# Side-chain changes in an antibody Fv against a Chryseobacterium YceI-like protein

Target, a lipid/polyisoprenoid-binding YceI-like domain-containing protein from Chryseobacterium, or possibly one domain of it: MKIDKIKDSLAEKISNDYGTWHTVLNNTQSKNYVCNHWKVEINPRDIEIDIPNGTFSANDGFFSSNVKLGSSSDEKDIFYNKAFTAKGKFEFETKFDNASSLKIGEIDIEIEIDIF

Starting Fv: VH: QVQLTESGPGLVAPSQSLSITCTVSGFSITDNDLHWVRQPPGKGLEWLVVIYGNDIKRYNSALKSRLSISKDNSKSQVFLKMNSLQTDDTAMYYCARLRVKHYWGQGTTLTVSS VL: DIELTQSPATLSVTPGDSVSLSCRASQSDRATMHWYQQKSHESPRLLIKYGSYLESGIPSRFSGSGSGTDFTLSINSVETEDFGMYFCQQNMFFTGTFGGGTKLEIK

HC and LC mark the binder's heavy and light chains, numbered sequentially rather than by an antibody scheme. Every structure here is modeled, and every binding outcome is a prediction from a modeled interface, not a measurement.

The site spans helices and strands. On the helical side, HC R97 forms a salt bridge with target E12, and HC R99 hydrogen-bonds to target N16. Along the strands, LC N91 hydrogen-bonds to target K39 and E41, flanked by LC F94 and LC Y50.

## 1. HC Y52F + LC F94A

The modeled change is HC Y52F + LC F94A, and it appears to leave binding about the same. LC F94 lies against target H37 to K39, S64 to N66 and F79. Alanine gives up nearly all of this, and LC N91 loses its backbone hydrogen bond to target K39. HC position 52 only grazes the target with either ring. The contacts do not explain why these losses cost so little. The starting design remains the running best.

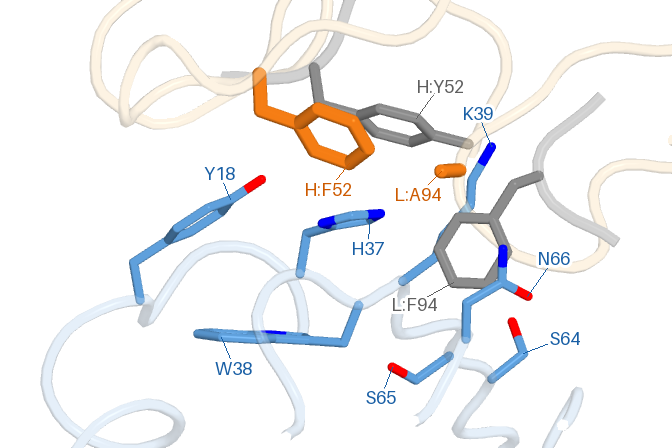
HC Y52F + LC F94A near target Y18, H37 to K39 and S64 to N66, with old side chains gray, new ones orange and target residues blue. Here and below, any dashes link polar atoms that lie close in one sampled model; the text goes by what most predictions agree on, which may be fewer bonds.

## 2. LC Y50H

LC Y50H is predicted to leave the binder holding the target less tightly, and is dropped. The tyrosine rests on target E41, I42 and N43, whereas the histidine variant cannot be placed reliably. A smaller, more polar ring may suit this surface less well.

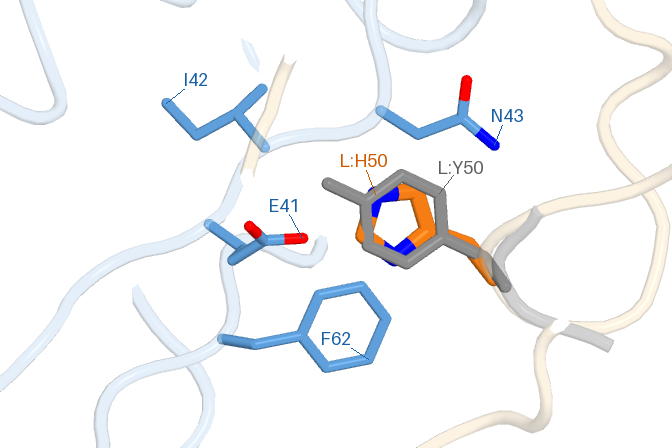
LC Y50H with target E41, I42, N43 and F62.

## 3. LC D29H + LC N91Y

The LC D29H + LC N91Y form is predicted to perform far worse than the running best. Originally, LC D29 hydrogen-bonds to target N81, and LC N91 to target K39 and E41. The variant has no dependable structure. A bulky tyrosine could disrupt this polar network, but neither change can be blamed alone.

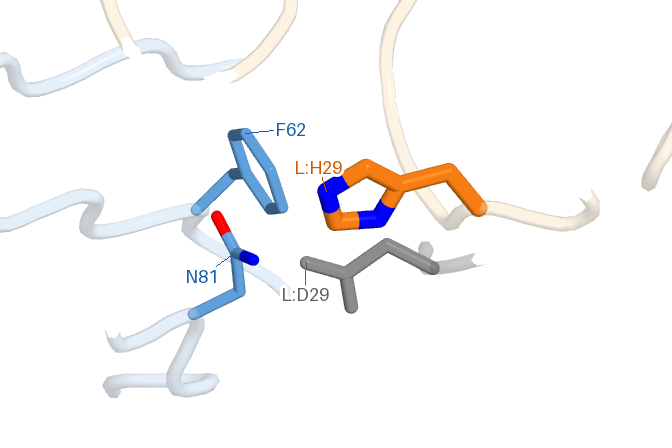
LC D29H with target F62 and N81.

## 4. HC I56G + LC D29I

After HC I56G + LC D29I, the binder is expected to bind much as before, and neither change is kept. Glycine only brushes target H37, where HC I56 packs, and LC I29 gives up the hydrogen bond to target N81. Some LC packing on target F62 and E41 also goes. These contacts seem dispensable.

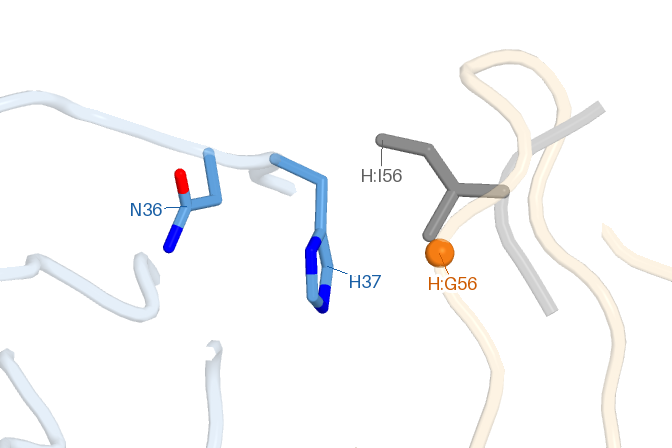
HC I56G with target N36 and H37.

## 5. LC F94Y

LC F94Y merits a look because it sharply impairs predicted binding. The phenylalanine sits among target H37 to K39, S64 to N66 and F79, while the tyrosine's placement is uncertain. Since alanine is tolerated in trial 1, the penalty may come from crowding or burying the added hydroxyl rather than from lost packing.

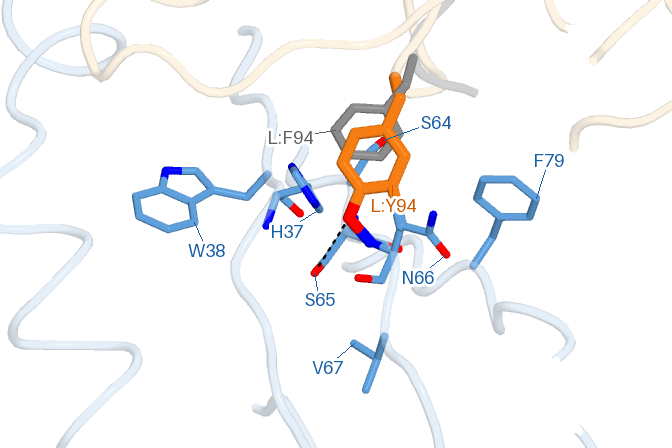
LC F94Y with target H37, W38, S64 to V67 and F79.

## 6. LC N91E

Modeling LC N91E suggests that it impairs binding. The asparagine hydrogen-bonds to target E41 and, through its backbone, to target K39. No trustworthy structure emerges for glutamate, but a negative charge beside target E41 could turn a hydrogen bond into repulsion.

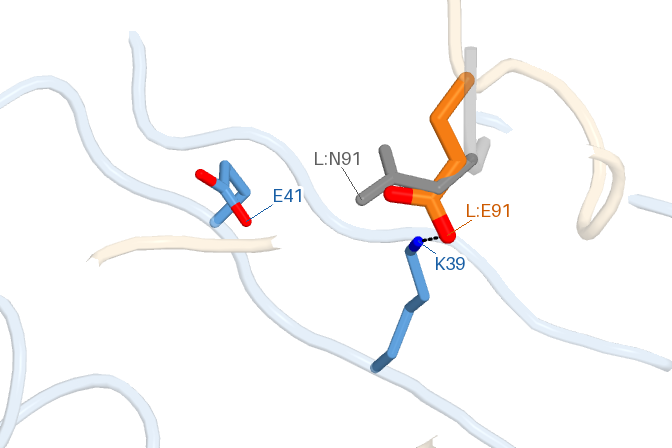
LC N91E with target K39 and E41.

## 7. LC Y50R

LC Y50R is predicted to leave the binder attached far less tightly. The tyrosine covers target E41, I42 and N43, and the arginine's contacts are unresolved. Although target E41 offers an opposite charge, a flexible cation may be a poor substitute for the ring's packing surface.

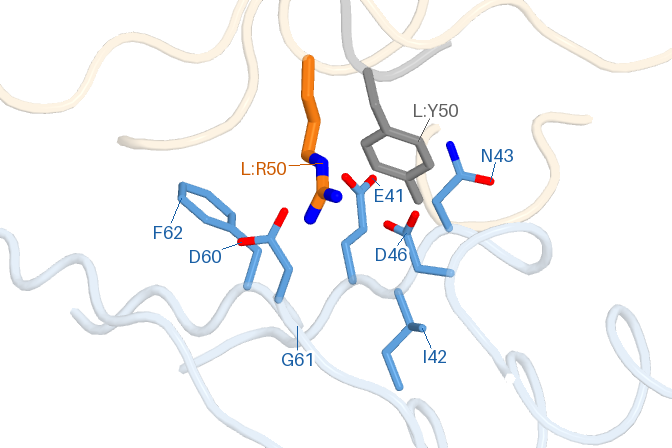
LC Y50R with target E41 to N43, D46 and D60 to F62.

## 8. LC E55W

The LC E55W form performs worse than the running best in the prediction. LC E55 has no persistent target contact, and the tryptophan variant yields no reliable structure, so contacts do not explain the loss.

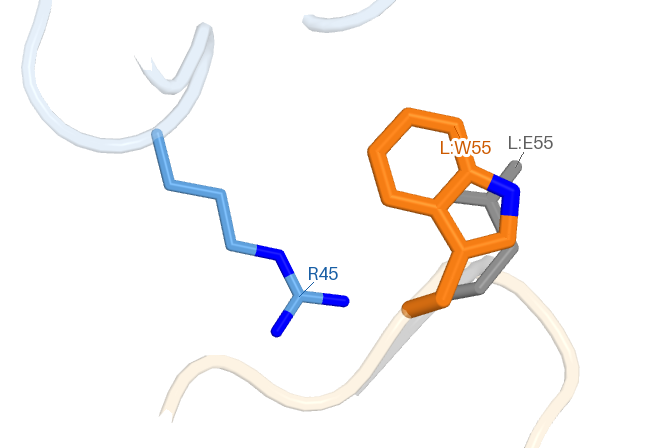
LC E55W with target R45.

## 9. LC Y50F

After LC Y50F, predicted binding stays about level, and the change is not kept. Phenylalanine retains the packing on target E41, I42 and N43 and reaches target F62, while HC V100 loses touch with target A11. The hydroxyl appears unnecessary here.

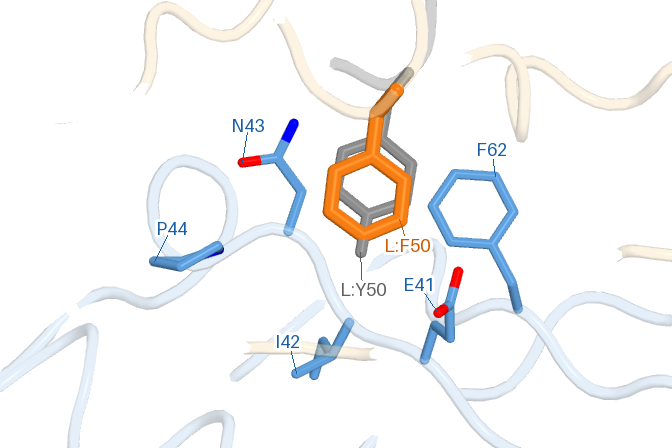
LC Y50F with target E41 to P44 and F62.

## 10. LC Y50I

LC Y50I is of interest because it hardly moves predicted binding. Isoleucine covers the same target residues as phenylalanine. Elsewhere, HC V100 gains a backbone hydrogen bond to target E41, and LC R30 meets target N81. Taken with histidine and arginine, this suggests that LC position 50 needs hydrophobic bulk, aromatic or not. The starting design is still the running best.

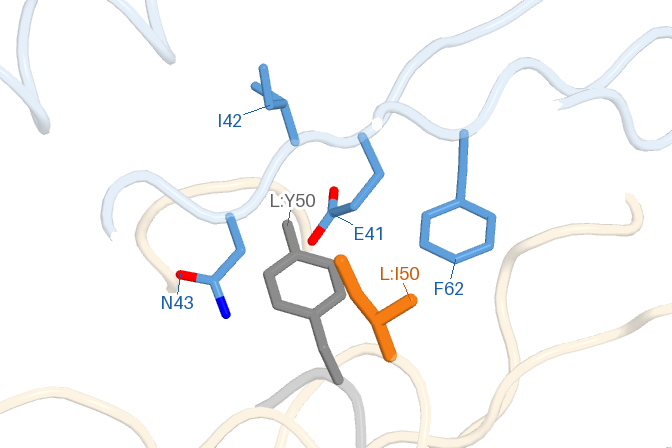
LC Y50I with target E41, I42, N43 and F62.

## 11. HC I56Y

The modeled change is HC I56Y, and it appears to enhance binding greatly. Tyrosine preserves the isoleucine's packing against target H37 and adds a hydrogen bond to target N66, although LC T32 comes away from target F62. A longer side chain with a polar tip plausibly suits this spot by engaging both strands. The variant becomes the running best.

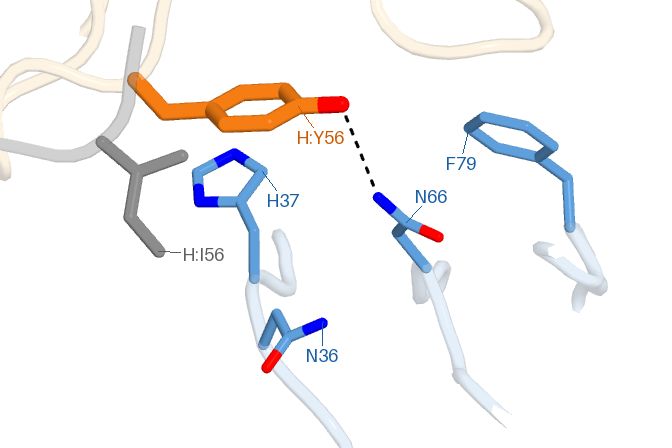
HC I56Y with target N36, H37, N66 and F79.

## 12. HC V100Q

HC V100Q is predicted to leave the binder holding the target more tightly, and is carried forward. In the running best, valine touches target A11 and makes a backbone hydrogen bond to target E41. Glutamine lies along target A11, E12, S15 and I42 and hydrogen-bonds to the I42 backbone. Nearby, HC R99 gains a hydrogen bond to target S15, and HC K101 packs against target E12. Greater reach and an amide tip probably account for the gain.

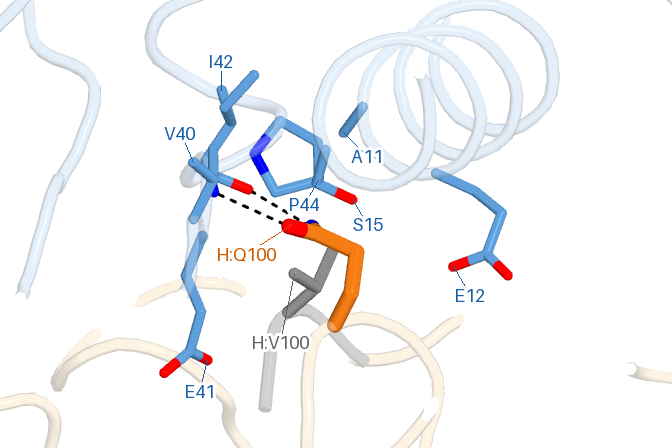
HC V100Q with target A11, E12, S15, E41 and I42.

## 13. LC Y50R + LC F94V

The LC Y50R + LC F94V form is computed to perform far worse than the running best. Arginine forms a salt bridge with target E41 and touches target F62, but forfeits the tyrosine's packing across target E41 to P44. Valine retains only target N66 from the phenylalanine's broad footprint. The binder shifts, gaining a salt bridge from HC R58 to target D77 while losing HC contacts with target Y18, H37 and N66. The new charge pairs apparently fail to compensate. This agrees with trial 7, though the valine's share is unknown.

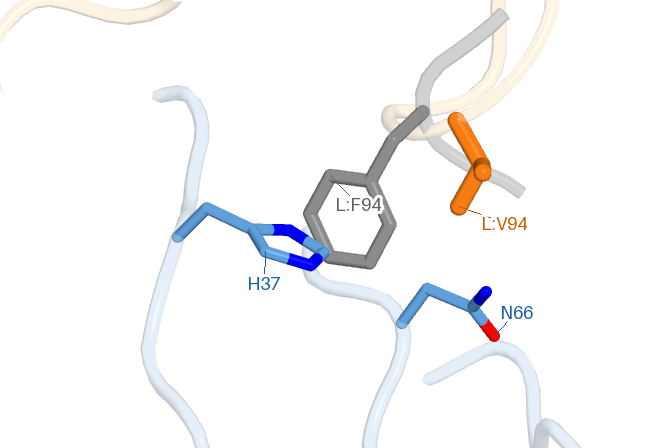
LC F94V with target H37 and N66, the old binder superimposed on the new pose.

## 14. HC K101R + LC A31L

After HC K101R + LC A31L, the binder is expected to bind tighter, and both changes join the running best. HC K101 merely rests against target D8 and E12, whereas arginine keeps the E12 contact and forms a salt bridge with D8. LC position 31 makes no lasting contact in either form. Elsewhere, HC Y52 meets target K39 and backbone hydrogen bonds to target E41 and N81 appear, while LC R30 loses its salt bridge to target D60. Arginine's pairing with the acidic helix is a plausible cause, but the two changes are not tested separately.

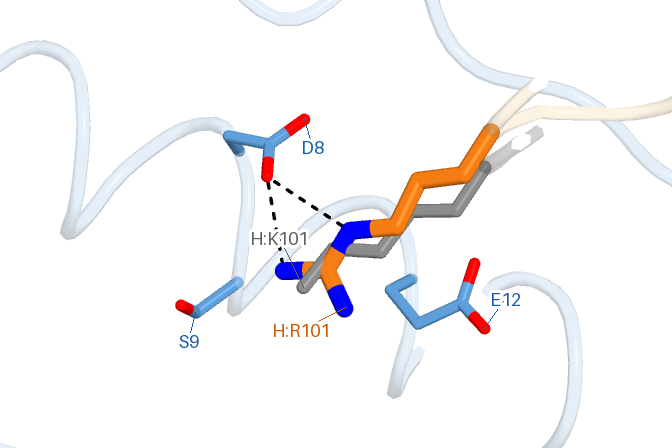
HC K101R with target D8, S9 and E12.

## 15. HC D31H + LC Y53F

HC D31H + LC Y53F deserves a look because it leaves predicted binding about level. HC H31 retains the aspartate's packing and backbone hydrogen bond with target Y18. LC F53 keeps the tyrosine's contacts with target P44 and R45 and adds target D4 and D8. LC K49 gains a salt bridge to target D8, but lost HC contacts with target S15, K39 and E41 may offset the gains. Neither change is kept.

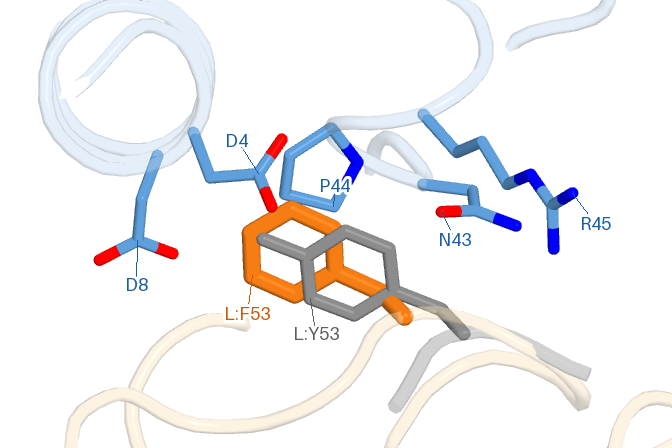
LC Y53F with target D4, D8, P44 and R45.

## 16. LC R30N

As modeled, LC R30N appears to leave binding essentially unaffected, so the running best stands. Arginine lies across target F62 and N81 to A83, while asparagine only skims F62 and N81. Other hydrogen bonds come and go, and the arginine's packing seems to contribute little overall.

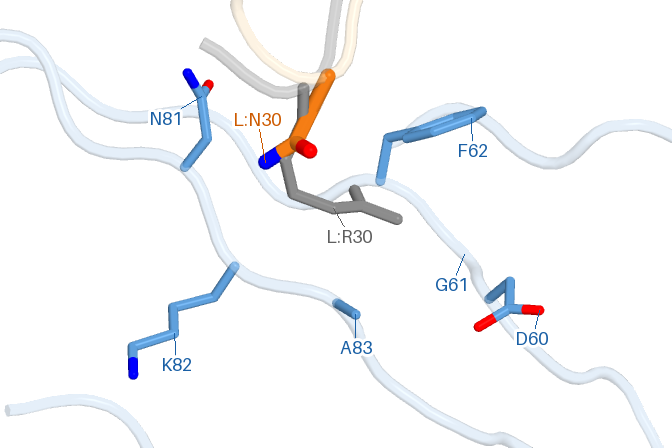
LC R30N with target D60 to F62 and N81 to A83.

## 17. HC N54T + LC R30D

HC N54T + LC R30D is predicted to leave the binder bound about as tightly, and is not adopted. Threonine preserves the asparagine's hydrogen bond to target H37. Aspartate loses the arginine's contacts, while LC L31 now meets target F62. Tolerance of a charge reversal again suggests that LC position 30 is peripheral.

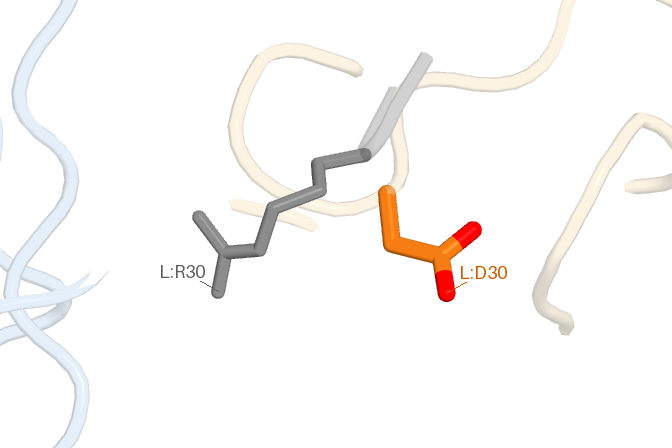
LC R30D, with the old binder superimposed on the new pose and no target residue near enough to draw.

## The best design and what the target favors

The best design carries HC I56Y + HC V100Q + HC K101R + LC A31L and is predicted to bind far better than the start, with a confidently modeled interface.

Final Fv: VH: QVQLTESGPGLVAPSQSLSITCTVSGFSITDNDLHWVRQPPGKGLEWLVVIYGNDYKRYNSALKSRLSISKDNSKSQVFLKMNSLQTDDTAMYYCARLRQRHYWGQGTTLTVSS VL: DIELTQSPATLSVTPGDSVSLSCRASQSDRLTMHWYQQKSHESPRLLIKYGSYLESGIPSRFSGSGSGTDFTLSINSVETEDFGMYFCQQNMFFTGTFGGGTKLEIK

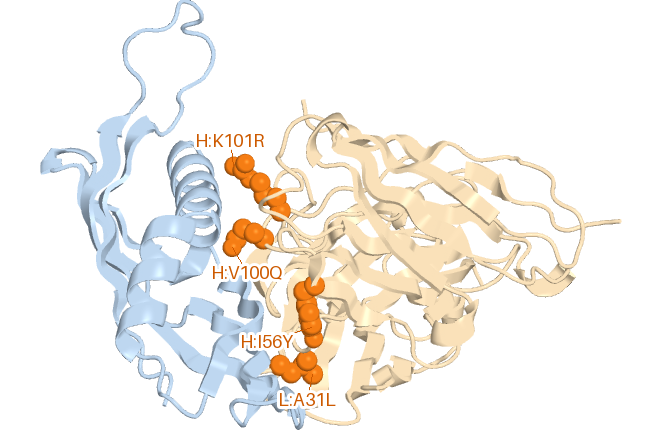
The final complex, with the target pale blue, the binder pale orange and side chains that differ from the start as orange spheres.

On the target's helical side, the predictions favor long polar side chains. HC Q100 links target A11 and S15 to the I42 backbone, while HC R97 and HC R101 pair with target E12 and D8. HC R101 is tested only alongside LC L31, and the case for HC R97 and the hydrogen-bonding HC R99 rests on contacts alone.

Along the strands, they favor tyrosine at HC 56 against target H37. This gives the largest gain, although its hydrogen bond to target N66 is absent from the final model. They also favor hydrophobic bulk at LC 50 (tyrosine, phenylalanine or isoleucine), a small neutral amide at LC 91, and retaining phenylalanine at LC 94, though alanine is tolerated in one pairing. LC 30 appears permissive.

The predictions disfavor histidine or arginine at LC 50, tyrosine at LC 94, glutamate at LC 91, tryptophan at LC 55 and the pair LC D29H + LC N91Y. Positive charge seems to suit the target's acidic helix, but not where it displaces packing over target E41 to N43.